Redesigning a nanobody against Bacillus subtilis YozC

The starting design was a 118-residue nanobody directed at YozC, an uncharacterized protein of Bacillus subtilis.

Target sequence: MIHKNWLEKETIKKVKCVQTNAKKYIVNRVLTPGKEYEVKNETEEFLFVVDNTNKVGGYYKEYFEEM

Starting design: EVQLVESGGGLVQPGGSLTLSCAASGSTSDILIMAWYRQAPGKKRELVAGIVRDGLKEYADSVKGRFTISRDNAKNSVYLQMNSLRAEDTAVYYCAVDLIGGADNEHWGQGTLVTVSS

Predicted structure:
């Protein structure tokens, strides 16, 4: 499971969810606007955060802002 | 829904090479990460290698320098080049994918057996 390997990684930074409806993907079941999330990995287009399920999920960066 | 089919497993001598392939079909536009896991008898399933759509790769320490993961986004396929094979690489190898938008969107193949034996 990808999320198990990255869940144990050192947190790179924290980000705040600012929206849940971007890039045609609605993620309001796993992210909450206003909530902070720990980033475990990052690529050019994606952040990998510990989401509301307490597992690592991959999301477009537009859902978040830097803190 | 996503379906995954692995191929390329078999019997190989120590020091030999194999290439595993996995083709994804169905709702493939949401595939973010493609990965290879393996499970040897009596052991827990472990990550071997993973690759993100935009090219980031990750390897287990035990296979670094010997295995190379790659993907063909146009074919929705992931490959594992396994070189310098050892007896401890013997396992069922599973293709897995993670989808955009959450950790609960994982899908698994049926597995392909790799046996490394003299």
């Amino acid at each position: 499971m990808i999320h198990k390997n990255w869940l144990e990684k050192e947190t790179i930074k924290k980000v705040k969810c600012v929206q849940t409806n971007a890039k045609k993907y609605i993620v309001n079941r796993v992210l909450t606007p206003g909530k902070e999330y720990e980033v475990k990995n990052e690529t050019e287009e994606f952040l990998f955060v510990v989401d509301n399920t307490n597992k690592v999920g991959g999301y477009y960066k537009e859902y978040f802002e830097e803190m | 829904e996503v379906q995954l089919v692995e191929s390329g497993g078999g019997l190989v001598q120590p020091g030999g090479s194999l290439t595993l392939s996995c083709a994804a079909s169905g709702s493939t536009s949401d595939i973010l990460i493609m990965a290879w896991y393996r499970q040897a008898p009596g052991k827990k399933r472990e990550l071997v290698a993973g690759i993100v759509r935009d090219g980031l790769k990750e390897y287990a320490d035990s296979v670094k320098g010997r295995f190379t993961i790659s993907r063909d986004n146009a074919k929705n396929s992931v490959y594992l080049q396994m070189n310098s094979l050892r007896a401890e690489d013997t396992a069922v190898y599973y293709c897995a994918v993670d989808l955009i938008g959450g950790a609960d969107n994982e899908h698994w193949g049926q597995g392909t057996l790799v046996t490394v034996s003299s």

All structures and binding outcomes here were computed predictions, not measurements. Residues are numbered sequentially along each chain, without an antibody numbering scheme.

The binder's L32, I33, V52 and I100 covered a largely aromatic target surface that included W6, Y25, F46, F48 and Y60. Around it, binder D30, D54 and E58 hydrogen-bonded to target Y25, T43 and W6, respectively. Framework Y37 held the backbone of the target's M1 and I2, while D104 in CDR3 formed a salt bridge with target K55.

1. Changing A to S at position 103, in CDR3, was predicted to be roughly affinity-neutral. Serine kept alanine's contact with target K55 and added hydrogen bonds to target D51 and T53. Such bonds may only repay the cost of displacing water. The starting design remained the baseline.

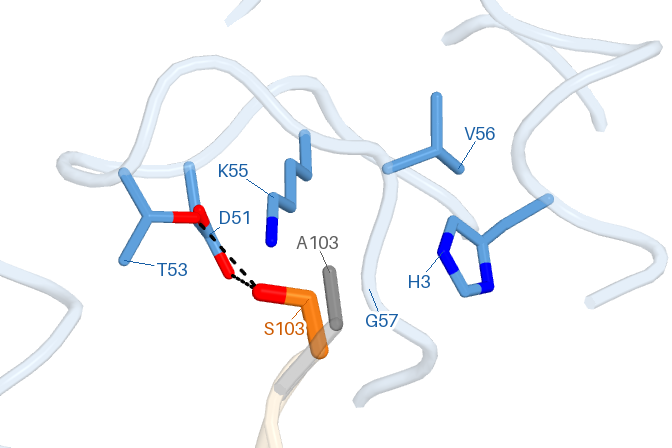
A to S at position 103 near target D51, T53 and K55, with the old side chain gray, the new one orange and target residues blue. Each close-up shows one of several predicted models, with close polar atoms joined by dashes; the text counts only contacts that most of the models share.

2. Relative to the baseline, E to W at position 58 in CDR2, with G to L at position 101 in CDR3, gave a binder predicted to be about equivalent. Tryptophan still lay against target W6 but gave up glutamate's hydrogen bond. Leucine kept the backbone bond to target G58 and reached target Y25 and V27, while binder Y37 lost target M1. Gains and losses may have cancelled, and neither change was kept.

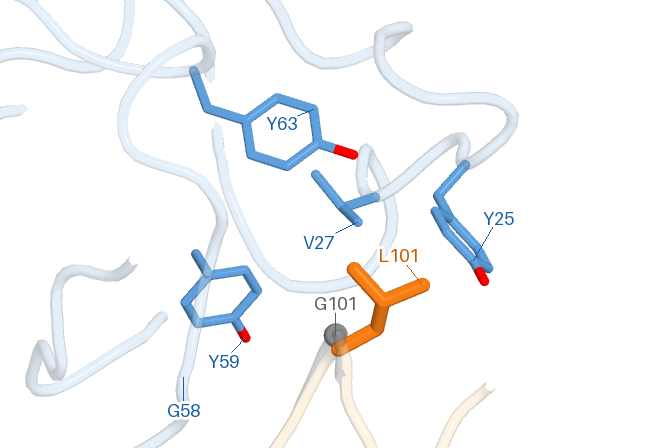
G to L at position 101, with target Y25, V27 and G58.

3. With V to I at position 52 and E to D at position 58, both in CDR2, the binder's modelled hold loosened. Residue 52 kept target F48 but traded T43 for W6, and the shorter aspartate lost the hydrogen bond to W6. The salt bridge to target K55 also disappeared. Either change could have been responsible, and both were discarded.

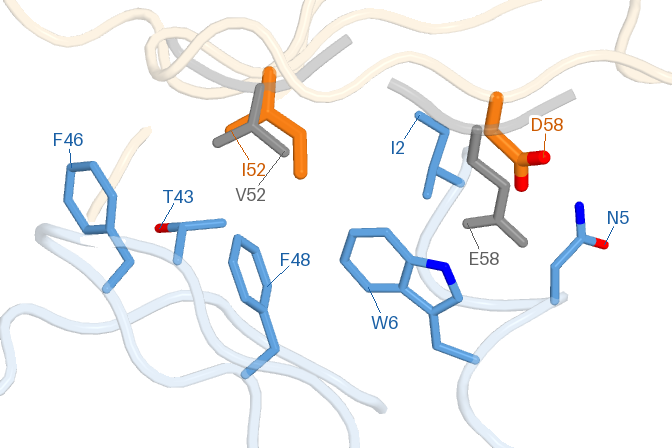
V to I at position 52 and E to D at position 58, with target W6, T43 and F48.

4. When A to Y at position 35, in CDR1, was present, the predicted grip stayed about the same. Alanine had no stable partner, whereas tyrosine reached target I2. However, binder Y37 lost its hydrogen bond to that same residue and the salt bridge to target K55 broke, possibly offsetting the gain. The baseline stood.

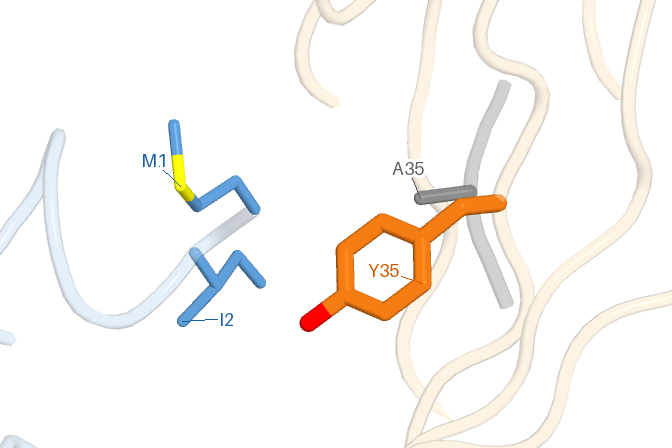
A to Y at position 35, with target M1 and I2.

5. The main point about E to W at position 58, paired with I to L at position 100 in CDR3, was that it strengthened the predicted interaction. Leucine touched the same target residues as isoleucine: Y25, F46 and Y60. Tryptophan gave up the hydrogen bond to target W6 but now spanned both W6 and I2, which it had not done in candidate 2. That broader nonpolar contact plausibly helped, although this candidate alone could not apportion credit. Both changes entered the baseline.

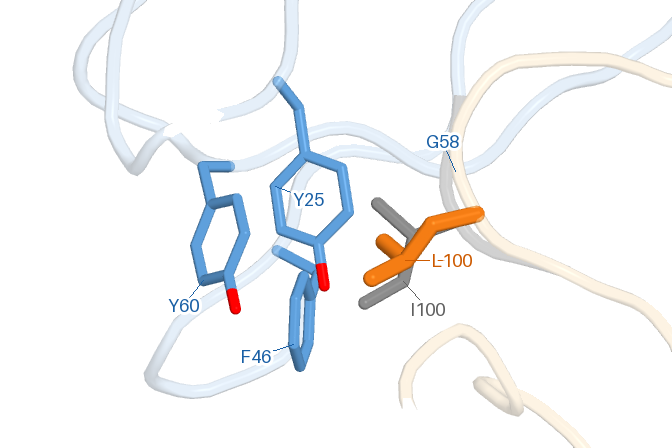
I to L at position 100, with target Y25, F46 and Y60.

6. Combining L to W at position 32 in CDR1 with D to W at position 98 in CDR3 was predicted to reduce affinity greatly. Leucine had rested against target F46, F48 and G58, and aspartate had touched target I2 and hydrogen-bonded to H3. The candidate could not be placed reliably on the target, so its contacts were unknown. Two bulky rings may have overcrowded the interface. Neither was retained.

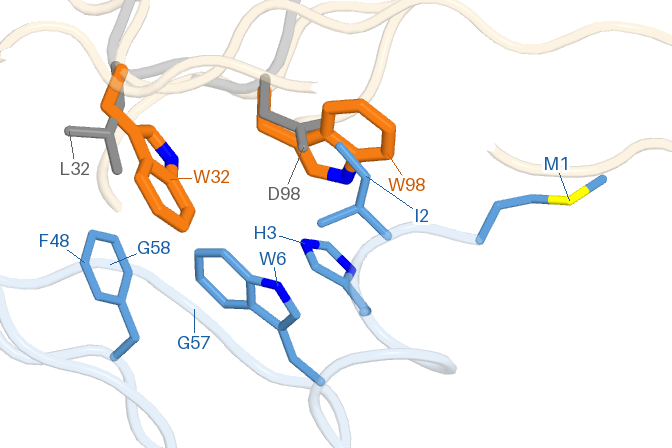
L to W at position 32 and D to W at position 98, with target I2, H3, F48 and G58.

7. Compared with the baseline, L to F at position 100 and E to W at position 106, both in CDR3, yielded similar computed binding. Phenylalanine kept leucine's partners. Tryptophan extended from target M1 to I2 and H3, hydrogen-bonding to the latter, but binder I33 lost both I2 and H3. Contact seemed to have been redistributed, and the baseline was unchanged.

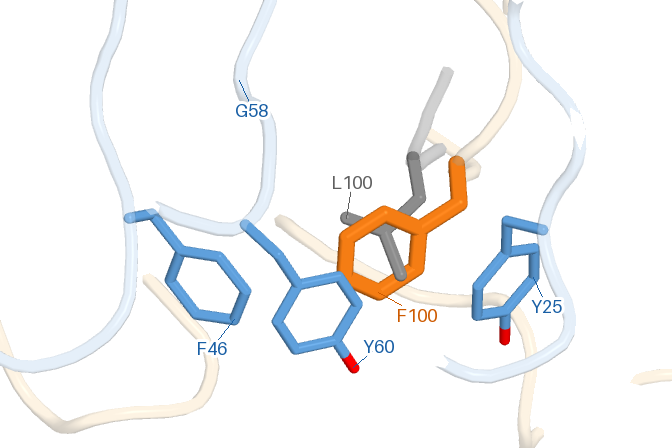
L to F at position 100, with target Y25, F46 and Y60.

8. With L to G at position 100, the predicted hold was essentially unchanged. Removing the side chain erased its contacts with target Y25, F46 and Y60, but the binder shifted and its D30 formed a salt bridge with target K24. This rearrangement may have compensated, suggesting that leucine was dispensable despite its apparently good fit. The baseline kept L100.

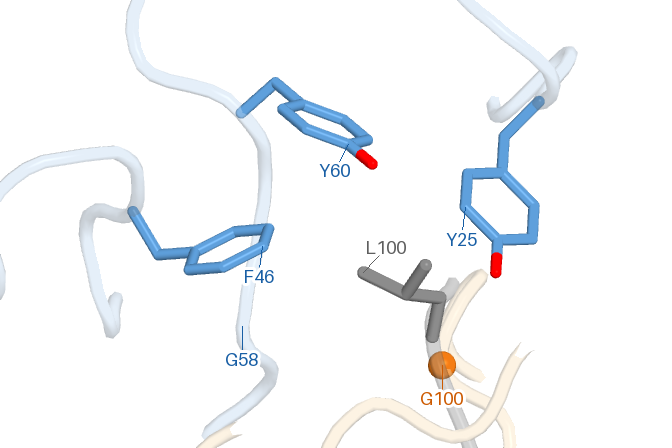
L to G at position 100, with target Y25, F46 and Y60.

9. Once I to V at position 33, in CDR1, was present, the modelled hold tightened. Isoleucine had touched target I2 and H3; valine touched I2 and F48. Binder D98 also gained a hydrogen bond to the backbone of target I2. The smaller side chain may have let the target's N-terminus settle more comfortably. V33 joined the baseline.

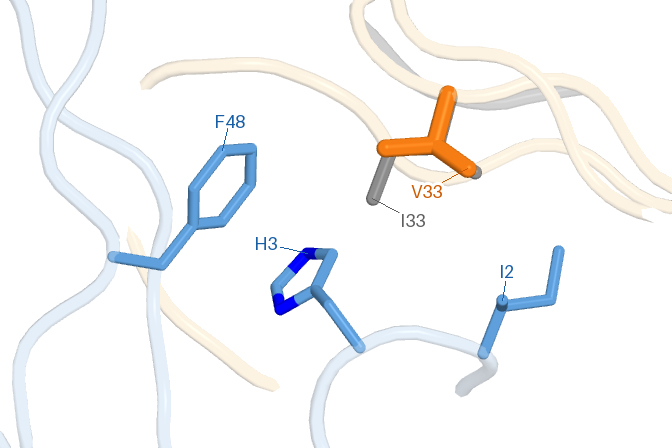
I to V at position 33, with target I2, H3 and F48.

10. The finding for W to E at position 58, a reversion, was that it weakened the predicted interaction. Glutamate recovered its hydrogen bond to target W6 but lost contact with target I2, and binder A35 and Y37 no longer nestled against I2 either. This isolated change suggested that tryptophan's broad surface was worth more here than the polar bond. W58 stayed.

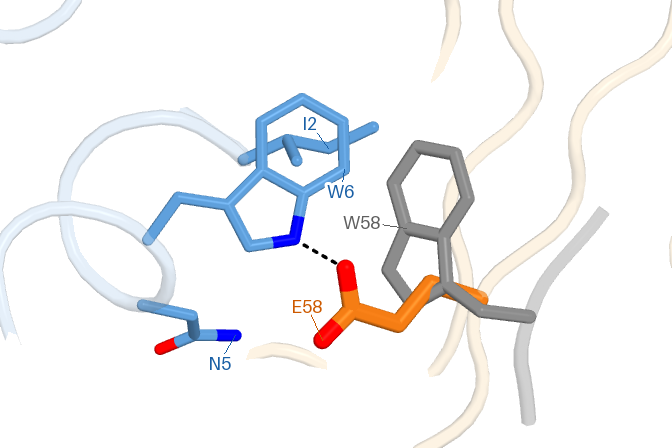
W to E at position 58, with target I2, N5 and W6.

11. In the modelled complex, G to F at position 102, in CDR3, was an affinity-reducing change. Glycine had only grazed target V30 and Y59, and phenylalanine found no lasting partner. Binder A35, Y37 and D98 lost contacts with target I2, although others formed elsewhere. The loop may have depended on glycine's backbone freedom. The change was dropped.

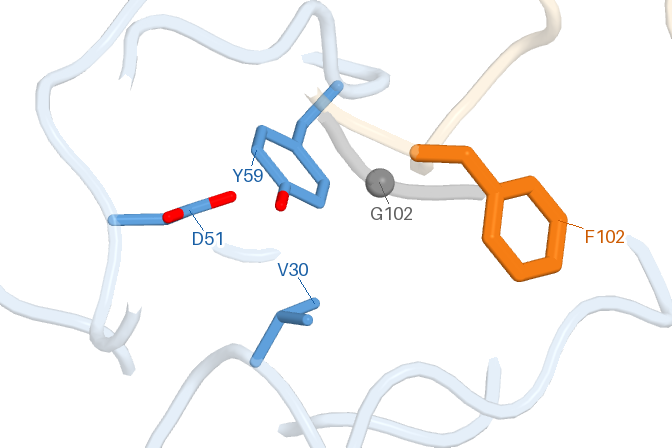
G to F at position 102, with target V30, D51 and Y59.

12. Relative to the baseline, W to Y at position 58 with D to N at position 98 made a poorer predicted binder. Tyrosine reached target W6 but not I2. Asparagine touched target I2 and hydrogen-bonded to H3, but lacked aspartate's bonds to the backbone of target M1 and I2. Either loss might have mattered, and neither change was carried forward.

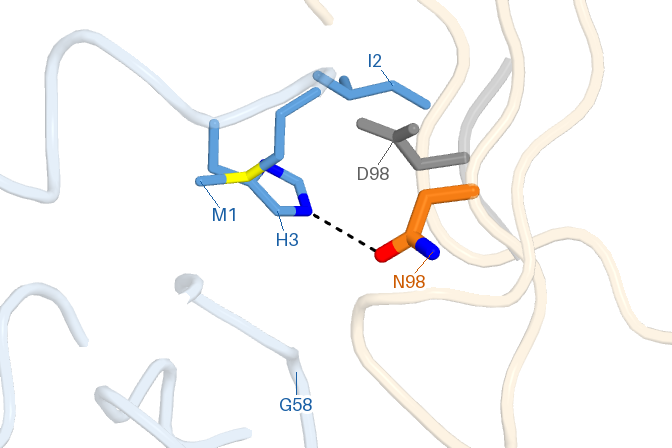
D to N at position 98, with target M1, I2 and H3.

13. With A to Y at position 103, the computed hold stayed much as it was. Tyrosine gave up alanine's contact with target K55 and merely brushed target M1 and R29. Together with the earlier serine, this suggested a tolerant position. Alanine remained.

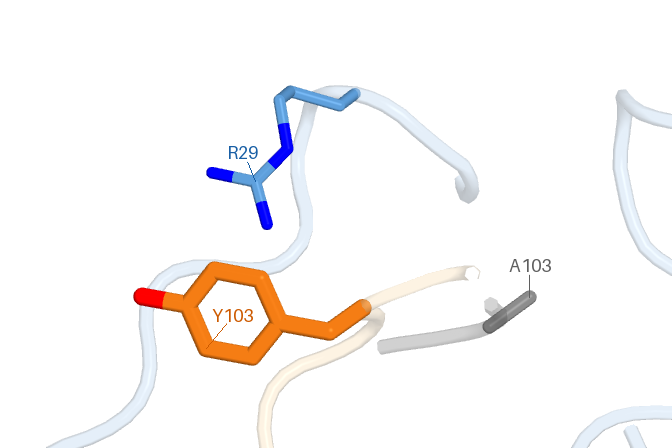
A to Y at position 103 near target R29, with the old binder laid onto the new pose.

14. When R to I at position 53, in CDR2, was present, the predicted grip tightened. Arginine had hydrogen-bonded to target Y60, whereas isoleucine leaned against target F46. Binder D30 also gained a backbone hydrogen bond to target Y25. A compact hydrophobic group probably suited this aromatic patch better than a flexible, charged one. The change was kept.

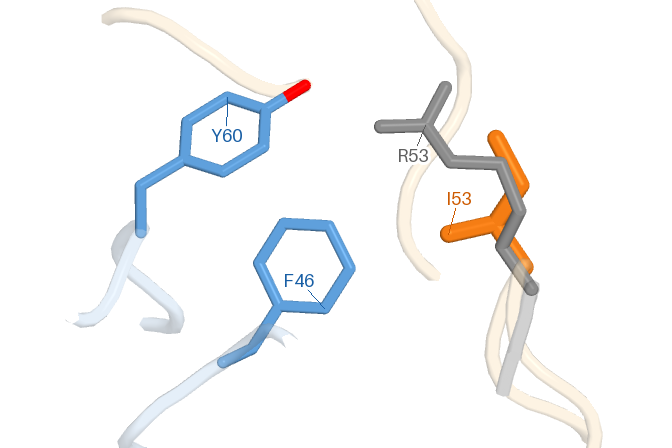
R to I at position 53, with target F46 and Y60.

Candidate 14 was the best overall, carrying I to V at position 33, R to I at position 53, E to W at position 58 and I to L at position 100. Its predicted binding was far better than the starting design's, with moderate confidence in the modelled interface.

Final design: EVQLVESGGGLVQPGGSLTLSCAASGSTSDILVMAWYRQAPGKKRELVAGIVIDGLKWYADSVKGRFTISRDNAKNSVYLQMNSLRAEDTAVYYCAVDLLGGADNEHWGQGTLVTVSS

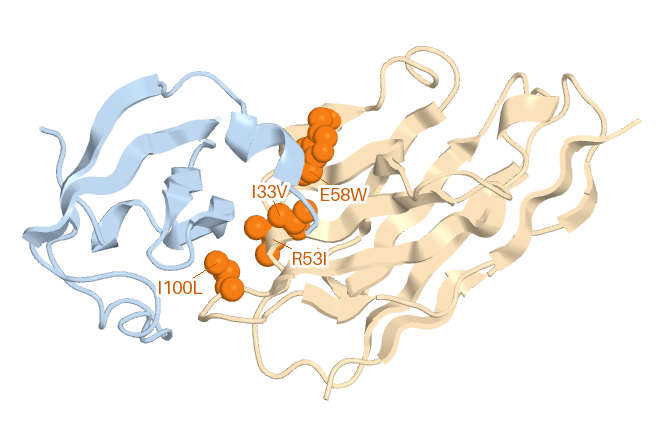
The final complex, with the target pale blue, the binder pale orange and side chains that differ from the start as orange spheres.

The predictions favored modest aliphatic side chains at binder positions 32, 52 and 53 over target F46 and F48, valine at 33 beside target I2, and tryptophan at 58 spanning target I2 and W6. Binder D30, Y37, D54 and D98 supplied the surrounding polar contacts, although none was tested alone. Positions 100 and 103 tolerated varied side chains. The predictions disfavored acidic residues at 58, phenylalanine in place of glycine at 102, tyrosine at 58 combined with asparagine at 98 and, most strongly, paired tryptophans at 32 and 98.